# Changes to a minibinder against an Actinomadura fibronectin type III domain protein

The target was a fibronectin type III domain-containing protein from Actinomadura, possibly a single domain of it, and the site was a patch of charged and aromatic loop residues. All structures and binding outcomes described here were computed by a predictive model, and none was measured.

Target sequence: MAVTTDTGKPESIAKPNVEKPDGTSGTVEVTWTQTWDRDNRNLTYEVILDAETVVHSVEAGSRFWDLRTMTYTDTGLAPGTVHTYSIRAVDPFGNGNWSAQSDPVSG

Starting minibinder, 76 residues: MRAQIEAYLRRMEGEGVNYADERELLRRILAAGGPITAEDARKIRLFLRLRDGLPPHLDRDRRALAEAILAEYRAQ

A model of the two together, with the target as the first chain:
């Protein structure tokens, strides 16, 4: 029988920073800082467009003393549309923590 | 402070919990054998803030241990 620790979800994760790269339309650079999970060093980070659509997913490890910056560049946004991004950090068991929405950014 | 670190590590092992980063940090402080470094104090301050999913008894021991290490750092 396995000891089931009701371990916590990943620790809270700050909203991502969003910027438009110079001279580009329909493109947003999404930047966030890793979080940490006491039981699971490797977490999956889902980049979520408009609180609804996962546009990117990436796995990365962390230490509570060494939380690094991660970046994803989203493309294909309709020019002039306004969007927000959020990040969900998920452990291997499906427990997640969500960031708040980013500041608004135009496509 | 060494005896508190050893007791905390024994408790984790005896309870079968996998807190790899916490064990690594505490074992490094034990192995160093000298004054607590500014870098280790920084990591201990972060260790003090970890609260997610921690059983209450381990949370109490963790806070007491972290505070003892930081008190020793401030005194050296």

One target loop supplied Trp36, Asp37, Arg38, Asp39 and Arg41, and another supplied Ser62, Arg63, Phe64 and Trp65. The binder's second helix presented Asp21 and Glu24 to target Arg41 and Arg63, while binder Leu25, Leu46, Phe47 and Leu50 gathered around the aromatic rings. Each mutant was made from the template, meaning the best design up to that point. Every changed residue belonged to the binder.

1. Asn18 to His, Glu24 to Ala and Lys43 to Val came together. Asn18 had grazed target Arg38 and Asp39, Glu24 had formed salt bridges with target Arg41 and Arg63, and Lys43 had rested on target Trp65. The mutant was a poorer predicted binder, with no reliable placement on the target. Removing an acid from between two arginines was a plausible cause, though it was not tested alone.

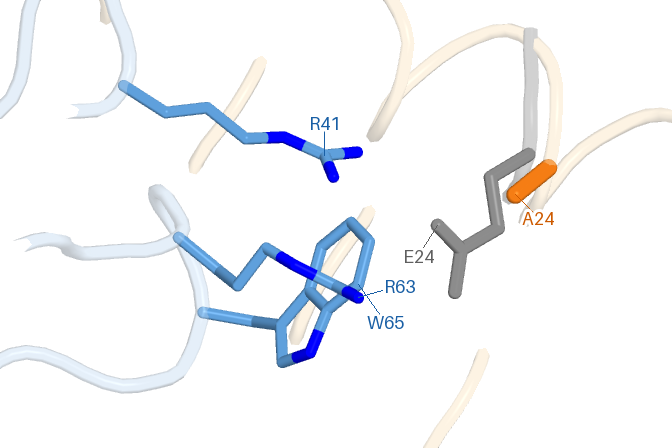
Glu24 to Ala on the earlier pose near target Arg41, Arg63 and Trp65, with the old side chain gray, the new one orange and target residues blue. Each close-up shows one of several predicted models, with close polar atoms joined by dashes; the text goes by what most predictions agree on, which may be fewer bonds.

2. The changes were Asp21 to Gly, Leu46 to Arg and Leu54 to Ala. Asp21 had bridged target Arg41 and Arg63, Leu46 in helix 3 had lain against target Phe64 and Trp65, and Leu54 had touched target Arg38. The predicted effect was negative, and no clear pose emerged. Glycine may have loosened helix 2, and arginine put a charge into a hydrophobic contact.

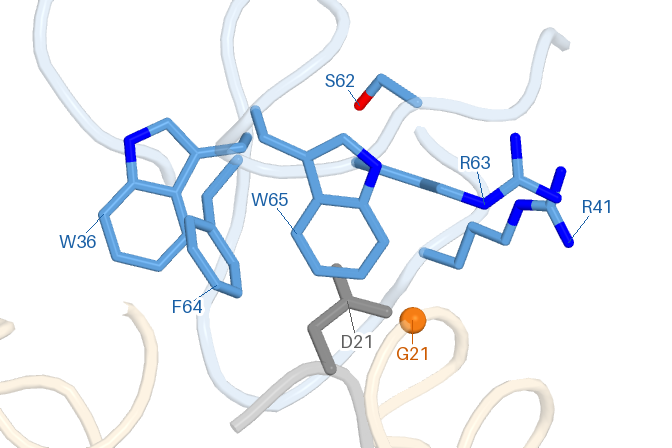
Asp21 to Gly among target Trp36, Arg41, Arg63, Phe64 and Trp65.

3. This mutant combined Asn18 to Ile, Phe47 to Val and Arg51 to Tyr. Phe47 in helix 3 had leaned on target Phe64, whereas the two loop residues had only skimmed the target. It came out behind in the prediction and could not be placed with confidence. Valine was probably too short to replace the contact between the rings.

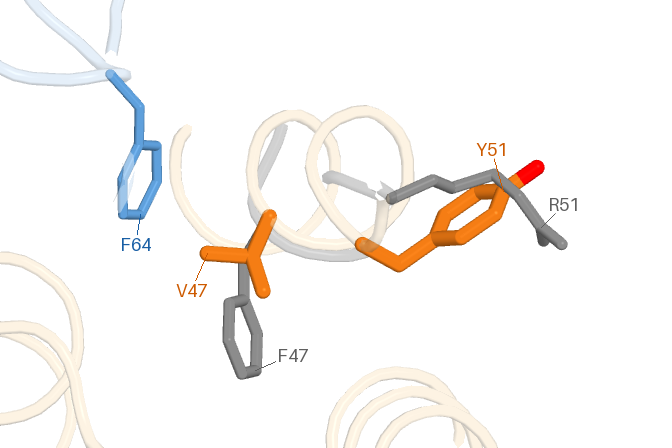
Arg51 to Tyr and Phe47 to Val on the earlier pose, beside target Phe64.

4. Asp21 to Glu was paired with Gly53 to Glu. Besides its salt bridges, Asp21 had made a hydrogen bond to target Trp36; Gly53, in a loop, had no regular partner. The pair was predicted to be damaging, leaving the pose uncertain. Position 21 kept its charge, so the added length there, or the loss of a flexible glycine, may have mattered.

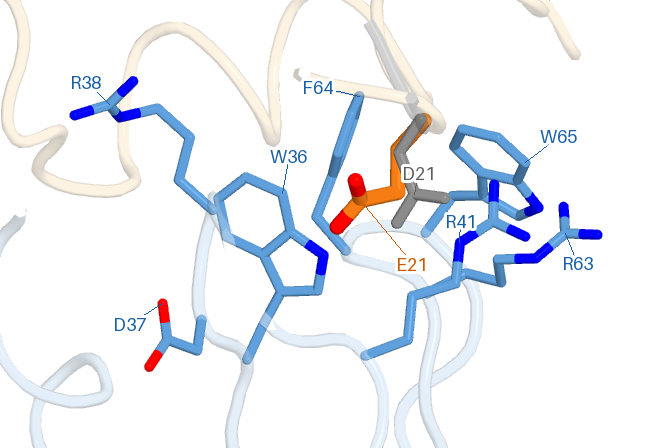
Asp21 to Glu on the earlier pose, with target Trp36, Arg38, Arg41 and Arg63.

5. Tyr19 to Arg and Arg42 to Phe replaced a loop residue lying against target Arg38 and a helix 3 residue brushing target Trp65. The prediction put this mutant behind the template, without a settled binding mode. An arginine at position 19 might have repelled the target arginine that tyrosine had accommodated.

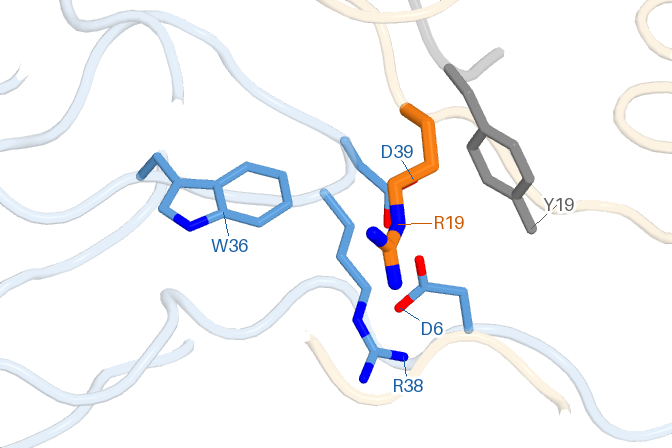
Tyr19 to Arg with target Asp6, Trp36, Arg38 and Asp39.

6. Three loop positions changed: Asn18 to Gln, Leu50 to Pro and Gly53 to Gln. Only Leu50 had made substantial contact, with target Trp36 and Phe64. The result was a poorer predicted binder with no dependable pose. Proline could have both uncovered those rings and distorted the loop.

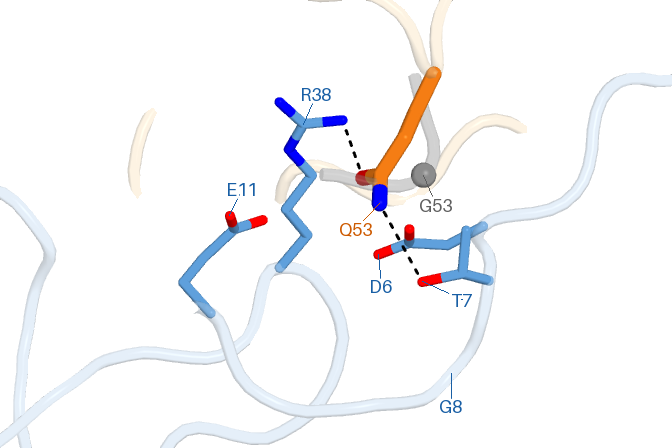
Gly53 to Gln with target Asp6, Glu11 and Arg38.

7. Asn18 to Tyr accompanied Glu22 to Asp. Asn18 had sat at the fringe of the site, and Glu22 in helix 2 had touched target Arg38 without a salt bridge. The mutant came out ahead in the prediction and became the template. Asp22 now formed that bridge, while Tyr18 had no persistent contact. Binder Asp21 lost its hydrogen bond to target Trp36, and binder Leu54 left Arg38. The shorter acid probably positioned its charge better, although the two changes were not separated.

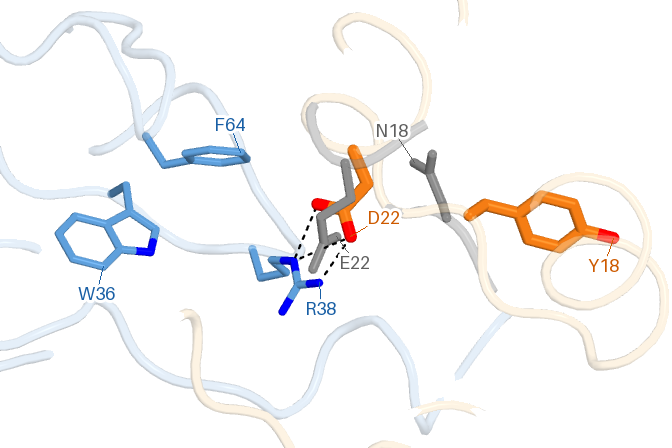
Glu22 to Asp and Asn18 to Tyr, with target Trp36, Arg38 and Phe64.

8. Arg11 to Lys, Tyr18 to Leu and Asp21 to Leu followed. The first two positions had no lasting contacts, but Asp21 had paired with target Arg41 and hydrogen bonded to the backbone of target Phe64. The predicted effect was strongly negative. With no trustworthy pose to inspect, the loss could not be assigned to any one change.

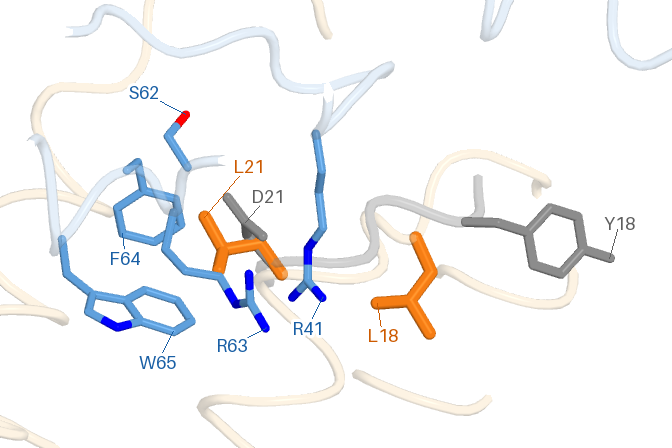
Asp21 to Leu and Tyr18 to Leu on the earlier pose, near target Arg41, Arg63 and Phe64.

9. Asp21 to Glu was combined with Arg42 to His. In the template, Asp21 and Arg42 had hydrogen bonded to the target backbone at Phe64 and Trp65, respectively. This was a far poorer predicted binder, lacking a defined pose. Such bonds depend on reach and direction, and either replacement could have spoiled the geometry.

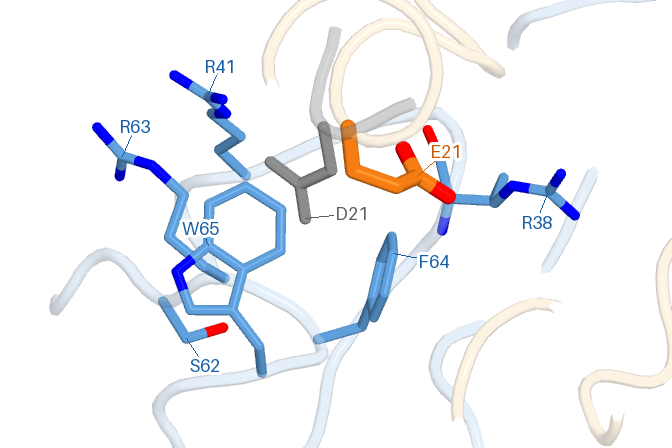
Asp21 to Glu on the earlier pose, among target Arg41, Arg63, Phe64 and Trp65.

10. The next mutant carried Tyr19 to Lys, Asp21 to Ile and Lys43 to Phe. The old residues had contacted target Arg38, Arg41 and Trp65, respectively. It fell far behind in the prediction, and its placement was unresolved. A positive charge beside Arg38 and a branched side chain crowding position 21 were both possible causes.

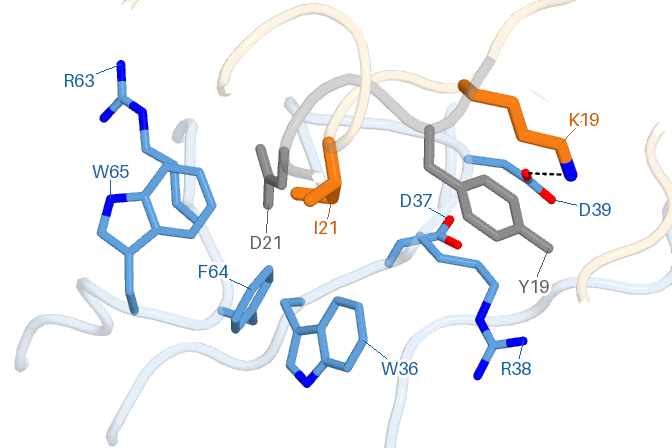
Asp21 to Ile and Tyr19 to Lys, with target Trp36, Arg38, Arg63 and Phe64.

11. Ala3 to Glu and Ala20 to Glu added two acids. Ala3 in helix 1 had no steady partner, while Ala20 had touched target Arg41 and bonded to it through the binder backbone. The changes were predicted to be tolerated, without gain, and were not kept. Glu20 still touched Arg41 but lost the hydrogen bond and made no salt bridge. Contacts around target Trp65 were reshuffled, perhaps balancing out.

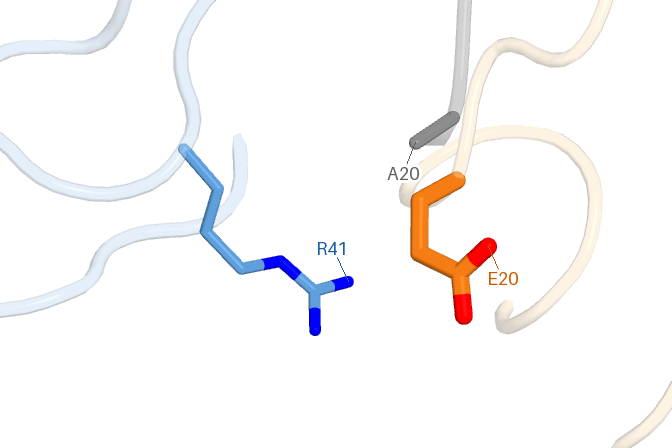
Ala20 to Glu beside target Arg41.

12. Gly16 to Asn and Arg28 to Ile affected a loop residue without regular contacts and a helix 2 residue that just reached target Trp65. The predicted effect was about neutral, so the template stayed. Neither new side chain engaged the target consistently, suggesting that both positions were peripheral.

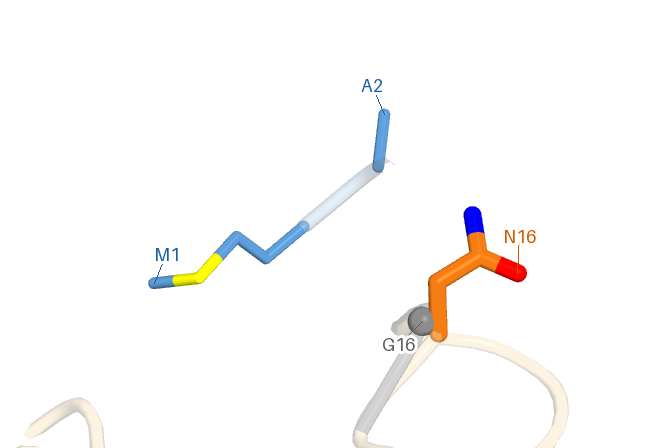
Gly16 to Asn with target Met1 and Ala2, the old binder overlaid on the new pose.

13. Glu24 to Arg was made with Asp52 to Ser. Glu24 had paired with target Arg41 and Arg63, and loop residue Asp52 with target Arg38. The combination was predicted to be severely damaging, and no credible pose remained. Reversing one charge and deleting another probably left the binder badly matched to the three arginines.

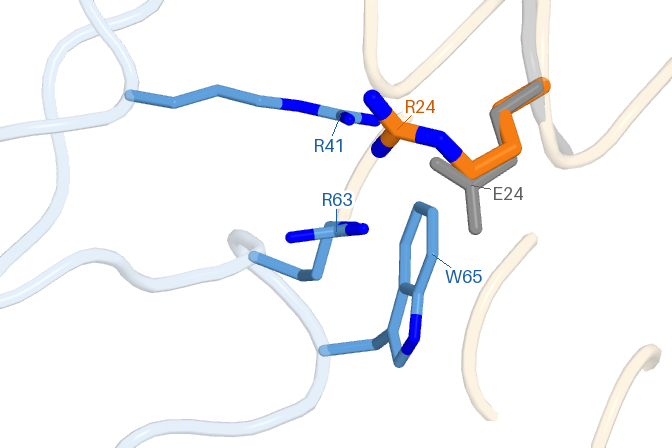
Glu24 to Arg on the earlier pose, with target Arg41, Arg63 and Trp65.

14. Phe47 to Val and Leu50 to Lys altered two neighbors of target Phe64; Leu50 had also reached target Trp36 and Arg38. A much poorer predicted binder resulted, with no secure placement. The likely cost was thinner hydrophobic cover for the rings, together with a positive charge near Arg38.

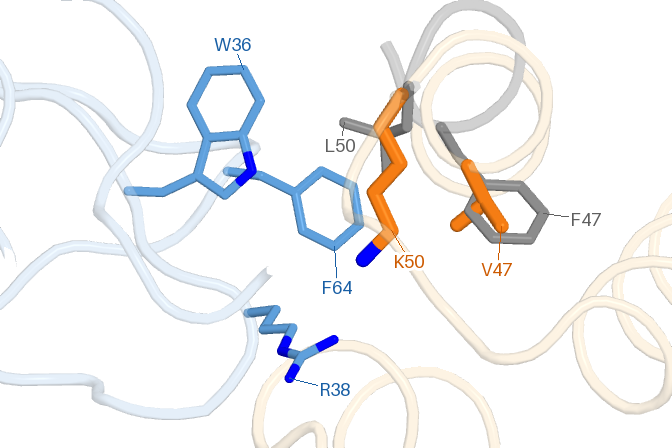
Leu50 to Lys and Phe47 to Val, with target Trp36, Arg38 and Phe64.

15. Asp21 to Leu came with Glu39 to Asp and Leu48 to Ala. Asp21 had paired with target Arg41 and touched target Arg63, Phe64 and Trp65; the two helix 3 residues had no stable contacts. The mutant came out far ahead in the prediction and became the template. The pose shifted, seating Leu21 against target Trp36, Asp37, Arg38, Arg41, Arg63 and Phe64. The backbones of binder Ala20 and Leu21 now hydrogen bonded to that of Arg38, and Ala20 gave up its bond to Arg41. Leucine plausibly suited the rings and the arginines' aliphatic stems. Yet it had also been present in mutant 8, so the accompanying changes evidently mattered, in a way the contacts did not explain.

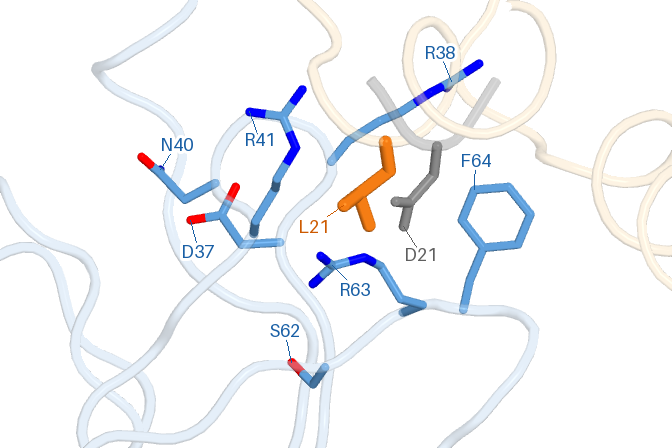
Asp21 to Leu among target Asp37, Arg38, Arg41, Arg63 and Phe64.

16. Ala20 to Lys was joined by Asp52 to His. Ala20 had nestled against target Asp39 and Arg41, and Asp52 had held a salt bridge with target Arg38. The predicted effect was sharply negative. Lys20 kept the backbone bond to Arg38 but lost touch with Arg41, and His52 only grazed Arg38. The missing salt bridge, lysine's charge near Arg41, or both could have been responsible.

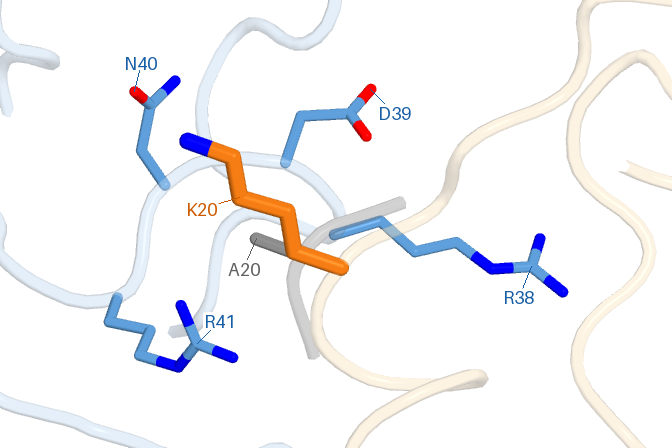
Ala20 to Lys with target Arg38, Asp39, Asn40 and Arg41.

17. Tyr19 to Asp and Leu21 to Ile replaced the ring against target Arg38 and the side chain lodged between the two target loops. The mutant was a far poorer predicted binder, and its pose was indeterminate. Isoleucine branches closer to the backbone and may have fitted badly, while aspartate lacked tyrosine's broad packing surface.

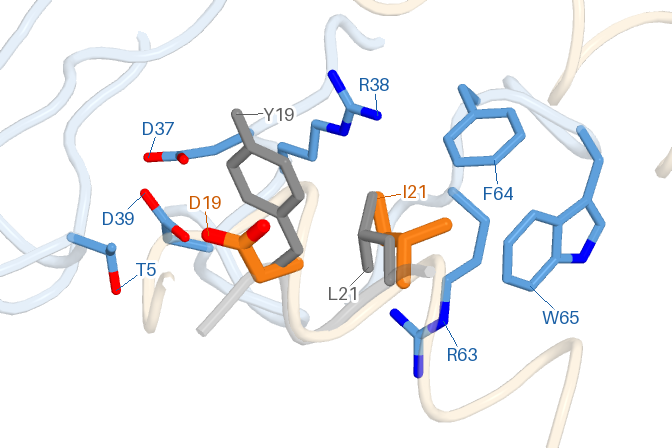
Leu21 to Ile and Tyr19 to Asp on the earlier pose, with target Arg38, Asp39, Arg63 and Phe64.

18. Tyr18 to Leu and Leu54 to Pro both fell in loops. Tyr18 had by now come to rest on target Asp39, while Leu54 had no consistent partner. The pair was predicted to be advantageous and was kept. Leu18 scarcely reached Asp39, and Pro54 made no steady contact. Binder Tyr19 exchanged its backbone hydrogen bond to target Asp39 for packing, and binder Leu21 withdrew from target Trp36 and Asp37. These contacts did not explain the gain, though proline may have steadied its loop.

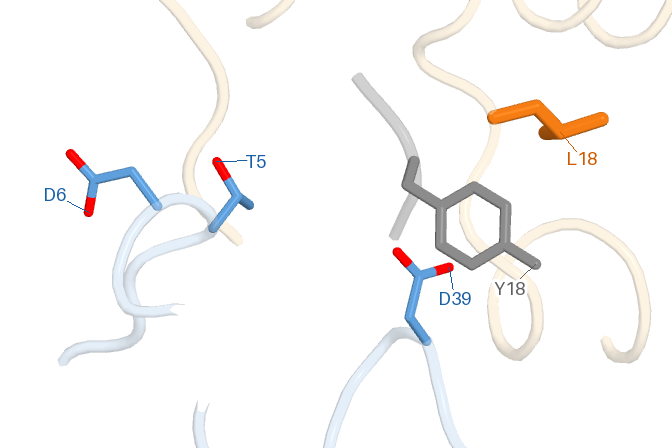
Tyr18 to Leu with target Thr5, Asp6 and Asp39.

Mutant 18 was the best design overall, a far better predicted binder than the start, with a confidently modelled interface. It carried Asn18 to Leu, Asp21 to Leu, Glu22 to Asp, Glu39 to Asp, Leu48 to Ala and Leu54 to Pro.

Final sequence: MRAQIEAYLRRMEGEGVLYALDRELLRRILAAGGPITADDARKIRLFARLRDGPPPHLDRDRRALAEAILAEYRAQ

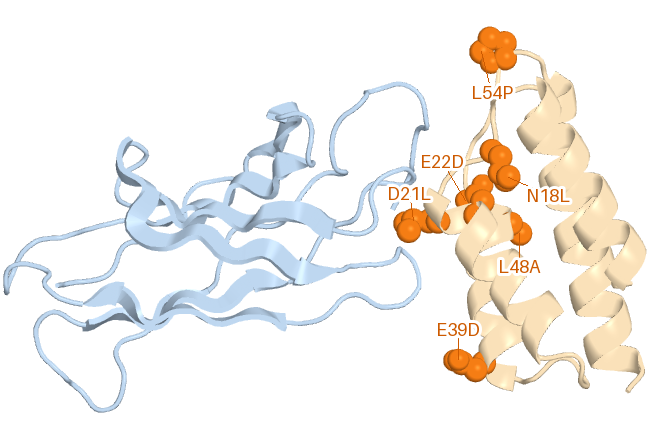
The final complex, with the target pale blue, the binder pale orange and side chains that differ from the start as orange spheres.

The predictions favored a binder that covered the target's aromatic rings with hydrophobic side chains and met its arginines with acids. Binder Leu25, Leu46, Phe47 and Leu50 supplied the cover for target Trp36, Phe64 and Trp65, with binder Lys43 lying against Trp65 and Arg42 bonding to its backbone. Binder Asp22 and Asp52 paired with target Arg38, binder Tyr19 lay against it, and binder Glu24 paired with target Arg63. At the center, the best designs had a small Ala20 and a hydrophobic Leu21, both bonded backbone to backbone with target Arg38, although leucine's success depended on the surrounding sequence.

The predictions disfavored mutants with positive charges at binder positions 19, 20, 24, 46 or 50, without the acids at 24 or 52, with valine at 47 or proline at 50, or with glycine, glutamate or isoleucine at 21. Because every mutant combined changes, each of these preferences remained an inference.